# Mutating a nanobody against a TetR-family regulator

The target is a putative TetR-family transcriptional regulator from Microthrixaceae.

Target sequence: MAESATSKRERKKQATHLAITEAAWELFADHGYDATTVDDIAAAAEVSQRTFFRYFDSKEAVLFGAWRDEFDELARRMRERPVGEPPMAAMHEALISLAGYYKRQRAVRIQRARLVATSPNVGRYQQVTISPAFQAMLTDALAHRLGVDPTDDLRPALYAAVGMAVVRTATDRWLVDPDRLDLAQLVHAGFAALPGPTS

Starting nanobody, numbered sequentially along the chain: QVQLVESGGRLVQTGGSLRLSCAASGDISSIRFLGWFRQAPGKEREFVAAITWKFGNTYYADSVAGRFTISRDNAKNTVALQMNSLKPEDTAIYYCAAYVRLRGELEPGYWGQGTQVTVSS

Predicted structure:
């Protein structure tokens, strides 16, 4: 079947996105993240700087990928859990799903974590952009499940903070030895260690 | 020359999961990315997901983002597609493709024969 002009354009769009991503990560590995500029990436990918910004709003965005879409899908899964399921259990299952997702992206996640620890700009992006968006997503999804306004009820934000602490702790431990440790098991163990409502 | 062999396609229920695999052989050094495309009956082949060979960076079509995960094993020259939360609209023949540089552009220059995935309601 002959490929339409629309299909060809979409295929070139995906190839360009990947070429920019590959060029950026190669330069990050060879020359260091902080020393690499958008101009360097665009040149290596054989695109203009204008084309780069069509796909990514910053150098940091290349590093973190499509995290908004990932969080949106996780929020959707959390809302779709059985209606009678307790909010903490719904969050627990959604975060296990995220752990499986991170495990399948191990190489990228390890490299990103290394840069978060060693590059001030990457660390700032994580702290200012990624972590607050994740916590806001969890808070909103929990408020929806509880049927409350999160400005009137502390539980959504409180439960989200607990979930964030479990994920952060489990991920930090997993990154020390990702070949031996199972992130989903660590997330499960973290939730199992929390006191229940009657503890 | 690159040869690609897909496996793992079968019938599954809506909401189910399935893992596809693609083994690459031949001139592996020419491969820049490996990806998955799919073609539903009467439709054009469409992009699903791709992974960069060296660093494992991924890119997903909007319709599968968050549900599908692409991964690679460079030691075995394989790429896998983990498909979760399957929907009837995911029914298609799934093709593995190797992106190489042709005439200055990155294109899927090599294709497997495809593996059928059917999602029943």
């Amino acid at each position: 079947m002959a490929e339409s002009a629309t299909s060809k354009r979409e295929r070139k769009k995906q190839a360009t996105h990947l070429a920019i991503t590959e060029a950026a990560w190669e330069l990050f590995a060879d020359h260091g993240y902080d020393a690499t500029t958008v101009d360097d990436i665009a040149a290596a990918a054989e695109v203009s700087q204008r084309t780069f910004f069509r796909y990514f709003d910053s150098k940091e965005a290349v590093l973190f990928g499509a995290w908004r879409d990932e969080f949106d899908e996780l929020a959707r899964r959390m809302r779709e859990r059985p209606v009678g399921e307790p909010p903490m259990a719904a969050m627990h299952e959604a975060l296990i799903s995220l752990a499986g997702y991170y495990k399948r992206q191990r190489a990228v996640r390890i490299q990103r974590a290394r840069l978060v620890a060693t590059s001030p700009n990457v660390g700032r992006y994580q702290q200012v952009t990624i972590s607050p968006a994740f916590q806001a997503m969890l808070t909103d999804a929990l408020a929806h499940r509880l049927g409350v306004d999160p400005t009137d009820d502390l539980r959504p934000a409180l439960y989200a903070a607990v979930g964030m602490a479990v994920v952060r702790t489990a991920t930090d431990r997993w990154l020390v030895d990702p070949d031996r440790l199972d992130l989903a098991q660590l997330v499960h163990a973290g939730f199992a260690a929390l006191p229940g409502p009657t503890s | 020359q690159v040869q690609l062999v897909e496996s793992g396609g079968r019938l599954v229920q809506t909401g189910g999961s399935l893992r596809l695999s693609c083994a690459a052989s031949g001139d592996i050094s020419s491969i820049r990315f490996l990806g998955w495309f799919r073609q539903a009956p009467g439709k054009e082949r469409e992009f699903v997901a791709a992974i960069t060979w060296k660093f494992g960076n991924t890119y997903y079509a909007d319709s599968v983002a968050g549900r599908f995960t692409i991964s690679r094993d460079n030691a075995k020259n394989t790429v896998a597609l983990q498909m979760n939360s399957l929907k009837p609209e995911d029914t298609a023949i799934y093709y593995c493709a190797a992106y190489v540089r042709l005439r200055g552009e990155l294109e899927p220059g090599y294709w497997g024969q495809g593996t059928q995935v059917t999602v029943s309601s």

Every structure and every effect on binding described here is computed by a prediction model rather than measured.

## 1. F55->A/L106->Q

Against the starting design, our first reference, F55->A/L106->Q comes out far behind in the prediction. F55 in CDR2 lies against the target's W25, E26 and A29, while L106 in CDR3 covers A19 on the same helix. Both mutations remove nonpolar surface, a plausible cost, but the variant cannot be placed reliably on the target and their effects cannot be separated.

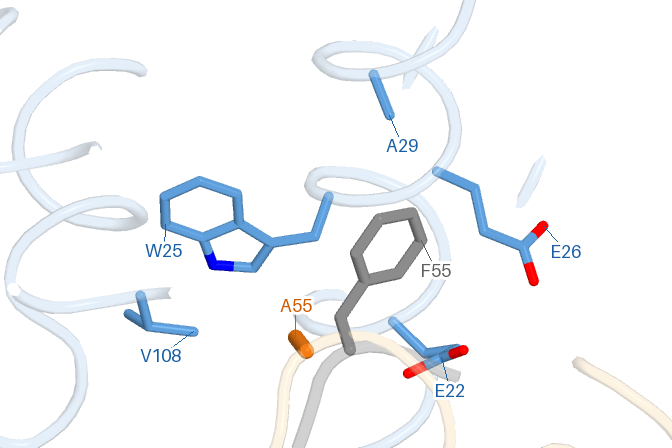
F55->A beside target W25, E26 and A29, with the old side chain gray, the new one orange and target residues blue. Only one of the repeated predictions is pictured each time, with dashes for its possible hydrogen bonds; the text follows the consensus of the predictions, so the two can differ.

## 2. F55->V/E107->A

F55->V/E107->A is also a much poorer predicted binder, with no dependable docking arrangement. Valine is hydrophobic but may be too short to replace the ring against target W25 and A29. E107 in CDR3 only grazes target R11, which makes position 55 the likelier cause without proving it.

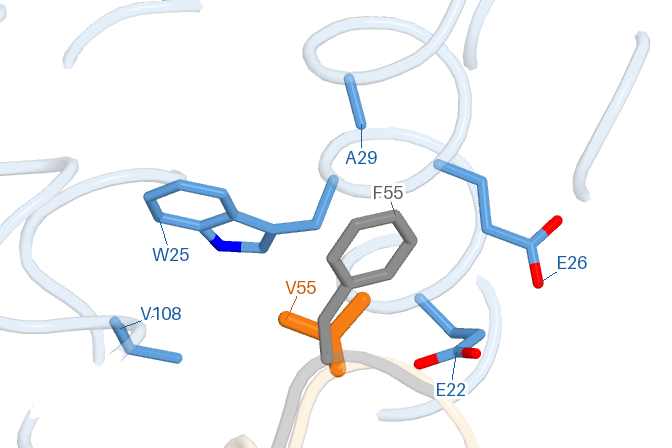
F55->V with target W25, E26 and A29.

## 3. A50->Y/N57->R

The CDR2 pair A50->Y/N57->R is predicted to destabilize the complex severely. In the reference, A50 just reaches target L18, and N57 rests on target T21 and W25. Two much larger side chains might crowd this helix, although the modelled placement is too uncertain to show a clash.

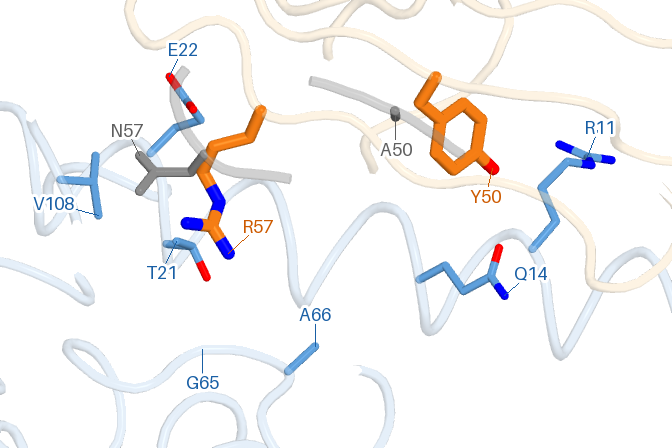
A50->Y/N57->R with target residues including Q14, T21 and E22.

## 4. F55->R

Made alone in the starting design, F55->R is predicted to be very harmful. The aromatic ring that met target W25, E26 and A29 is gone, and the nanobody finds no convincing position. In this background, a positive charge near the target's acidic residues apparently does not make up for the ring.

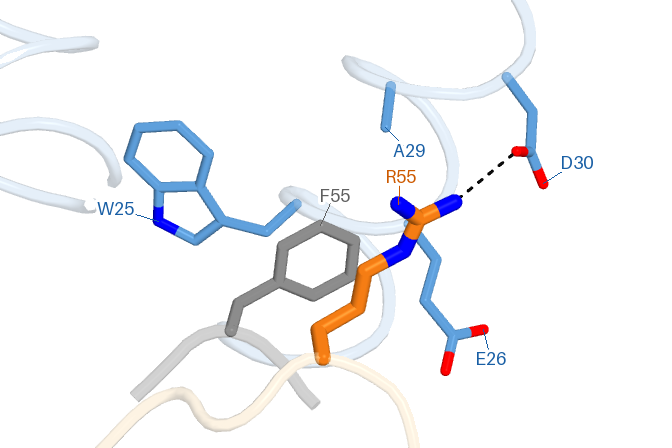
F55->R with target W25, E26, A29 and D30.

## 5. F33->H/Y99->W

The prediction puts F33->H/Y99->W far behind the reference. F33 in CDR1 covers target L18, A19 and E22, whereas Y99 in CDR3 merely brushes target A15. Histidine may be too polar for that largely hydrophobic patch, or tryptophan too bulky for its surroundings; there is no trustworthy model of the complex to decide between them.

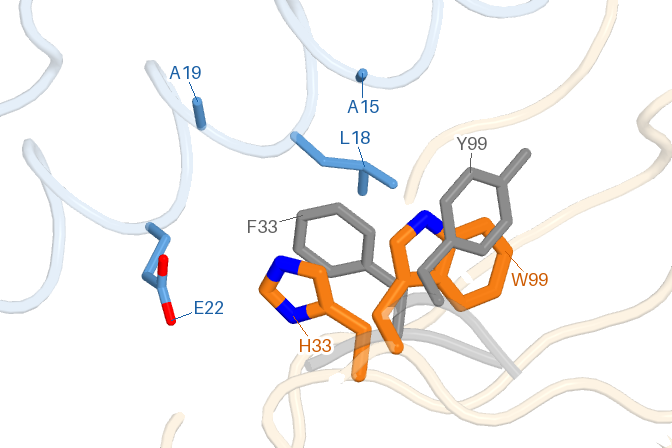
F33->H/Y99->W with target A15, L18, A19 and E22.

## 6. T52->Y/N57->I

T52->Y/N57->I comes out ahead in the prediction and becomes the reference. In CDR2, T52 hardly reached target L18 and E22, but tyrosine lies along E22 and hydrogen-bonds to target E26. I57 keeps asparagine's contacts with target T21 and W25, offering them a more hydrophobic surface.

Elsewhere, the nanobody's K54 gains packing against target E26, and its Y99 against target L18, while its R101 moves a salt bridge from target E46 to E22. A closer fit along the helix probably explains the gain, though neither mutation can be credited alone.

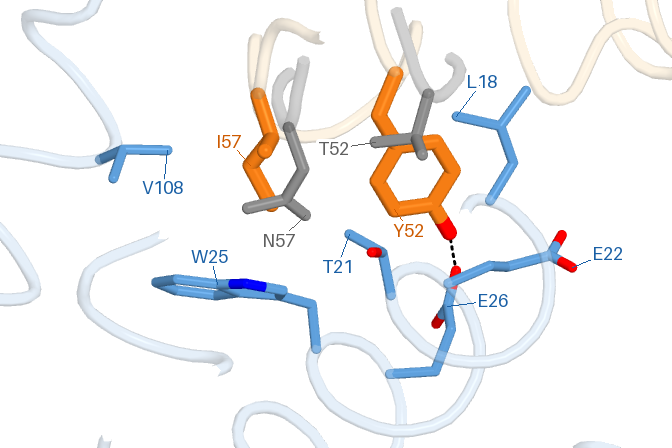
T52->Y/N57->I with target L18, T21, E22, W25 and E26.

## 7. Y52->R

Y52->R gives a far poorer predicted binder. Arginine might seem a natural partner for target E22 and E26, yet without tyrosine's packing on the first and hydrogen bond to the second, no well-defined complex emerges. Complementary charge seems insufficient here, perhaps because a long, flexible side chain fits the space poorly.

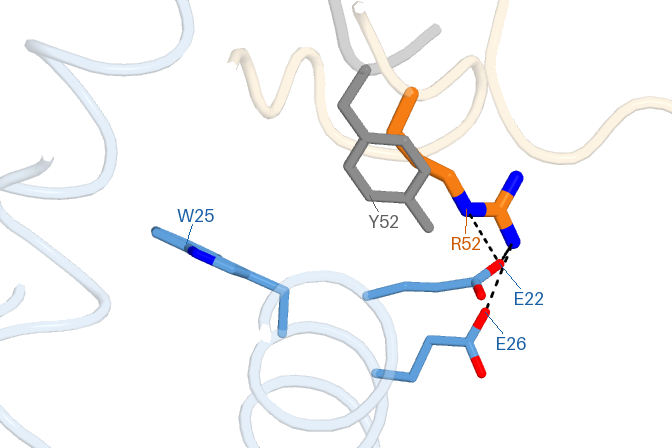
Y52->R with target E22, W25 and E26.

## 8. F55->Y/T58->R

F55->Y/T58->R is predicted to be strongly harmful. Y55 meets target W25, E26 and A29 just as phenylalanine did. At CDR2 position 58, threonine only skimmed target Q105; arginine packs against it and forms a salt bridge with target D69, but also approaches the positive target R104. That repulsion could outweigh the new contacts, although a cost from tyrosine's hydroxyl cannot be excluded.

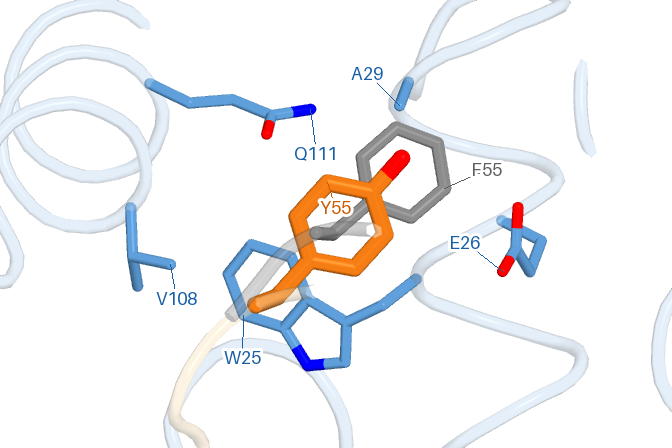
F55->Y with target W25, E26, A29, V108 and Q111.

## 9. F55->R/P108->V

F55->R/P108->V is predicted to stabilize the complex, and both mutations enter the reference. R55 still lies against target W25 and E26, giving up A29 but adding a salt bridge to E26. In CDR3, V108 has as little contact with target R11 as proline had. The nanobody's A65 also comes to rest on target D69.

The same arginine fared very badly in variant 4. Y52 and I57 may now hold CDR2 where the charge is useful, but V108 is another difference and could contribute indirectly.

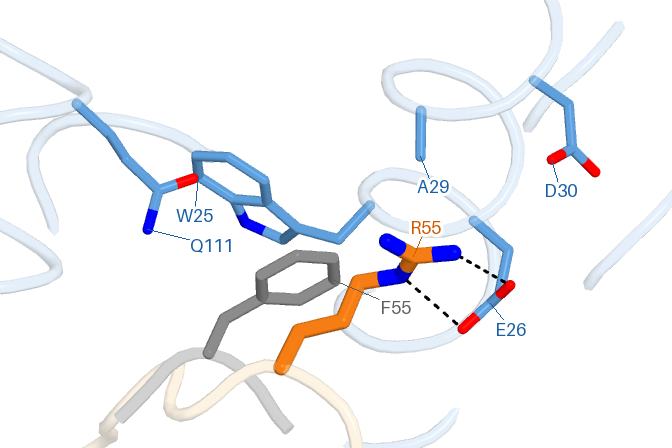
F55->R with target W25, E26, A29, D30 and Q111.

## 10. Y99->M/L106->E

With Y99->M/L106->E, the nanobody falls far behind in the prediction and has no reliable placement. In the reference, both CDR3 residues touch target L18, and L106 also covers target A19. Burying a carboxylate on those nonpolar side chains should be costly, and losing the ring at 99 may add to the penalty.

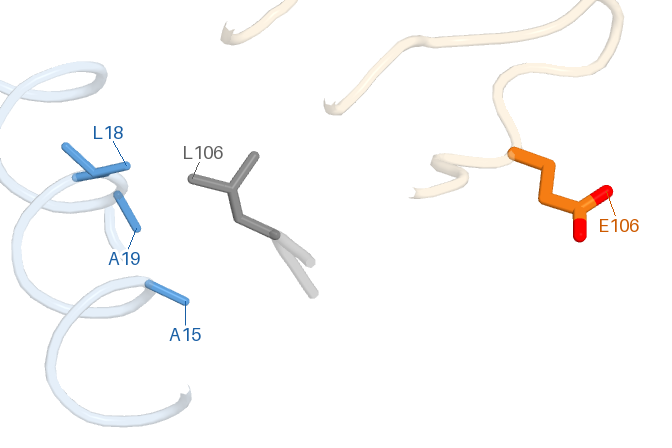
L106->E, laid onto the reference's pose, with target A15, L18 and A19.

## 11. Y59->V

Y59->V is a better predicted binder and takes over as the reference. This CDR2 tyrosine spanned target Q14, H17 and L18; valine retains only L18, while the nanobody's Y99 gains packing on target A15. The lost contacts do not explain an improvement, but the smaller side chain may let the neighbouring surface settle more comfortably against the helix.

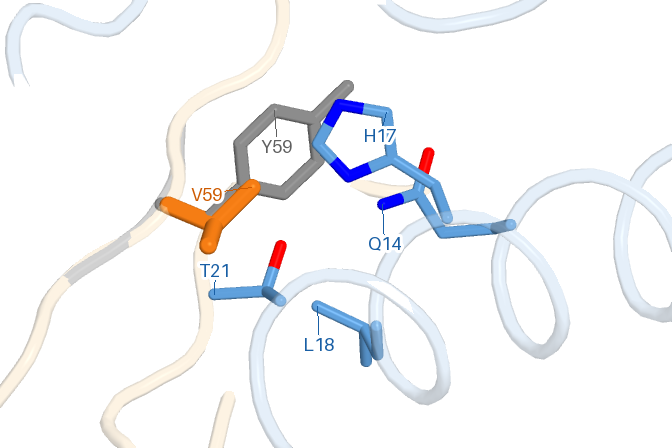
Y59->V with target Q14, H17, L18 and T21.

## 12. Y52->H/I57->K

A large destabilization of the complex is predicted for Y52->H/I57->K. H52 touches and hydrogen-bonds to target E22 but lacks tyrosine's hold on E26, and the nanobody's K54 loses both its packing and its salt bridge there. K57 still meets target W25, though it brings a charge where isoleucine was nonpolar. The weakened network around target E26 is a likely cause.

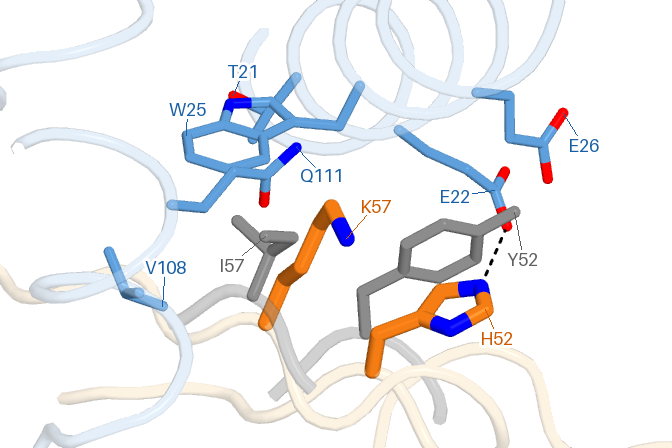
Y52->H/I57->K with target T21, E22, W25 and E26.

## 13. Y99->F

Y99->F is predicted to be harmless but brings no clear gain, so the reference keeps tyrosine. Phenylalanine covers target A15 and L18 in the same way, suggesting that the ring does the work and the hydroxyl is dispensable.

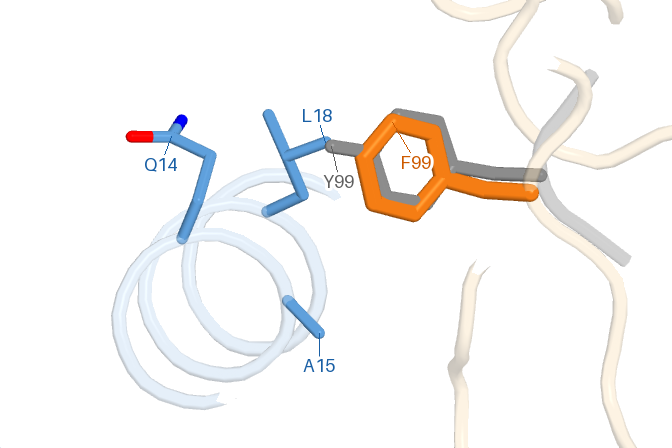
Y99->F with target Q14, A15 and L18.

## 14. K54->V/Y99->N

K54->V/Y99->N is a much poorer predicted binder, and its position on the target is unresolved. Valine cannot reproduce the salt bridge from K54 in CDR2 to target E26, and asparagine is a small, polar substitute for the ring on target A15 and L18. Either loss, or both, could be responsible.

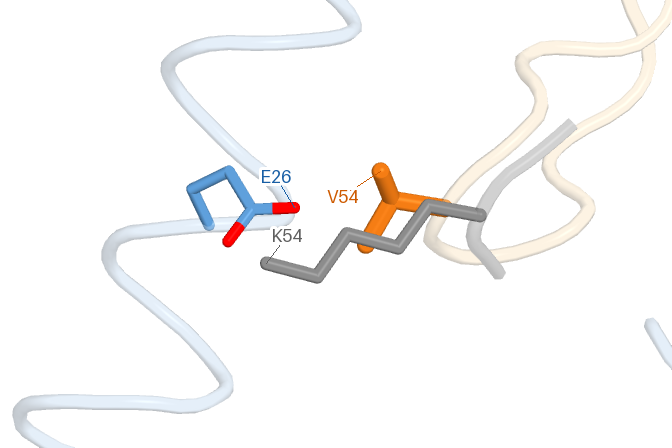
K54->V, laid onto the reference's pose, with target E26.

## 15. Y52->I

Y52->I comes out about level in the prediction and is not carried forward. Isoleucine gives up target E26 and sits against T21 and E22. The nanobody's R55 gains a salt bridge to target D30, and its Y99 a hydrogen bond to the backbone of target R11. In exchange, its R101 loses the bridge to target E22, and its E44 and L106 lose packing on target S7 and L18, respectively. These changes seem to balance, so tyrosine's hydrogen bond appears replaceable.

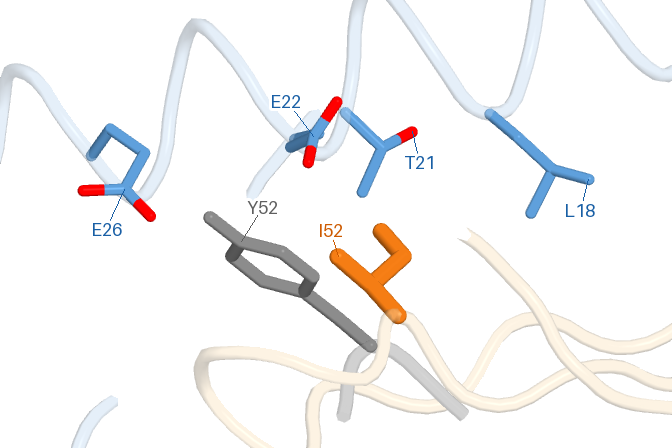
Y52->I with target L18, T21, E22 and E26.

## 16. R55->Y/I57->N

R55->Y/I57->N comes out behind in the prediction, though less drastically than the other losing variants. Y55 touches target E26 and A29 but loses arginine's salt bridge and its contact with target W25. N57 still meets W25, with a more polar side chain. A new bridge from the nanobody's R32 to target E26 apparently does not compensate.

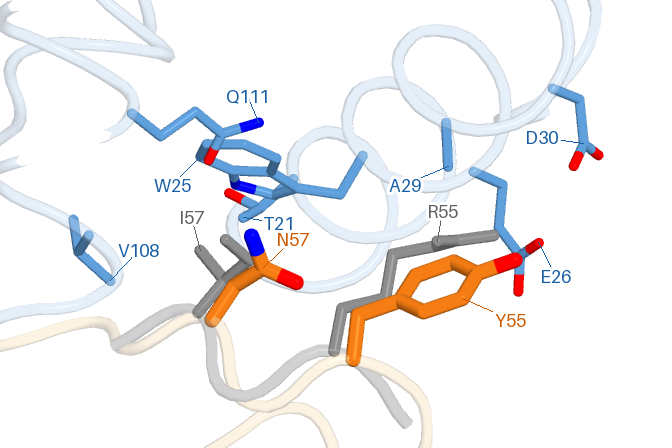
R55->Y/I57->N with target T21, W25, E26, A29 and D30.

## The resulting design and what the target favors

The best design is variant 11, which carries T52->Y/F55->R/N57->I/Y59->V/P108->V. It is a far better predicted binder than the start, and its interface is modelled with confidence.

Final sequence: QVQLVESGGRLVQTGGSLRLSCAASGDISSIRFLGWFRQAPGKEREFVAAIYWKRGITVYADSVAGRFTISRDNAKNTVALQMNSLKPEDTAIYYCAAYVRLRGELEVGYWGQGTQVTVSS

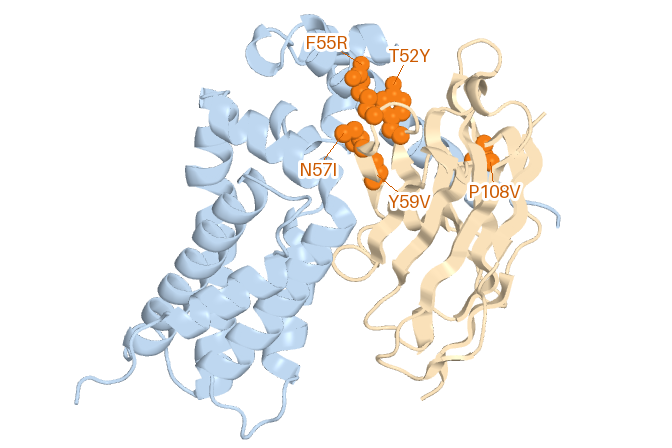
The whole final complex, with the target pale blue, the nanobody pale orange and side chains that differ from the start as orange spheres.

The predictions favor a binder that follows the changing chemistry along one target helix. The nonpolar patch of target A15, L18 and A19 is covered by the nanobody's F33, A50, V59, Y99 and L106. Valine is preferred to tyrosine at 59, and either tyrosine or phenylalanine serves at 99.

Farther along, the target's glutamates are met by positive side chains: nanobody R32 and R101 pair with E22, and K54 and R55 with E26. Among these charges, the predictions favor hydrophobic bulk, with tyrosine or isoleucine at nanobody position 52 and, on evidence from paired mutations, isoleucine at 57 against target W25. Arginine at 55 is supported only in the company of the other retained changes at 52, 57 and 108, and V108 has no demonstrated role of its own. Framework contacts, such as nanobody F47 on target Q14 and nanobody T69 and Q82 on target R104, extend the interface but are untested.

The predictions argue directly against arginine at nanobody position 52. Less certainly, because the mutations come in pairs, they disfavor small side chains or tyrosine at 55, polar replacements at 33, 99 and 106, added bulk at 50, histidine at 52, positive charge at 57 or 58, and loss of the lysine at 54.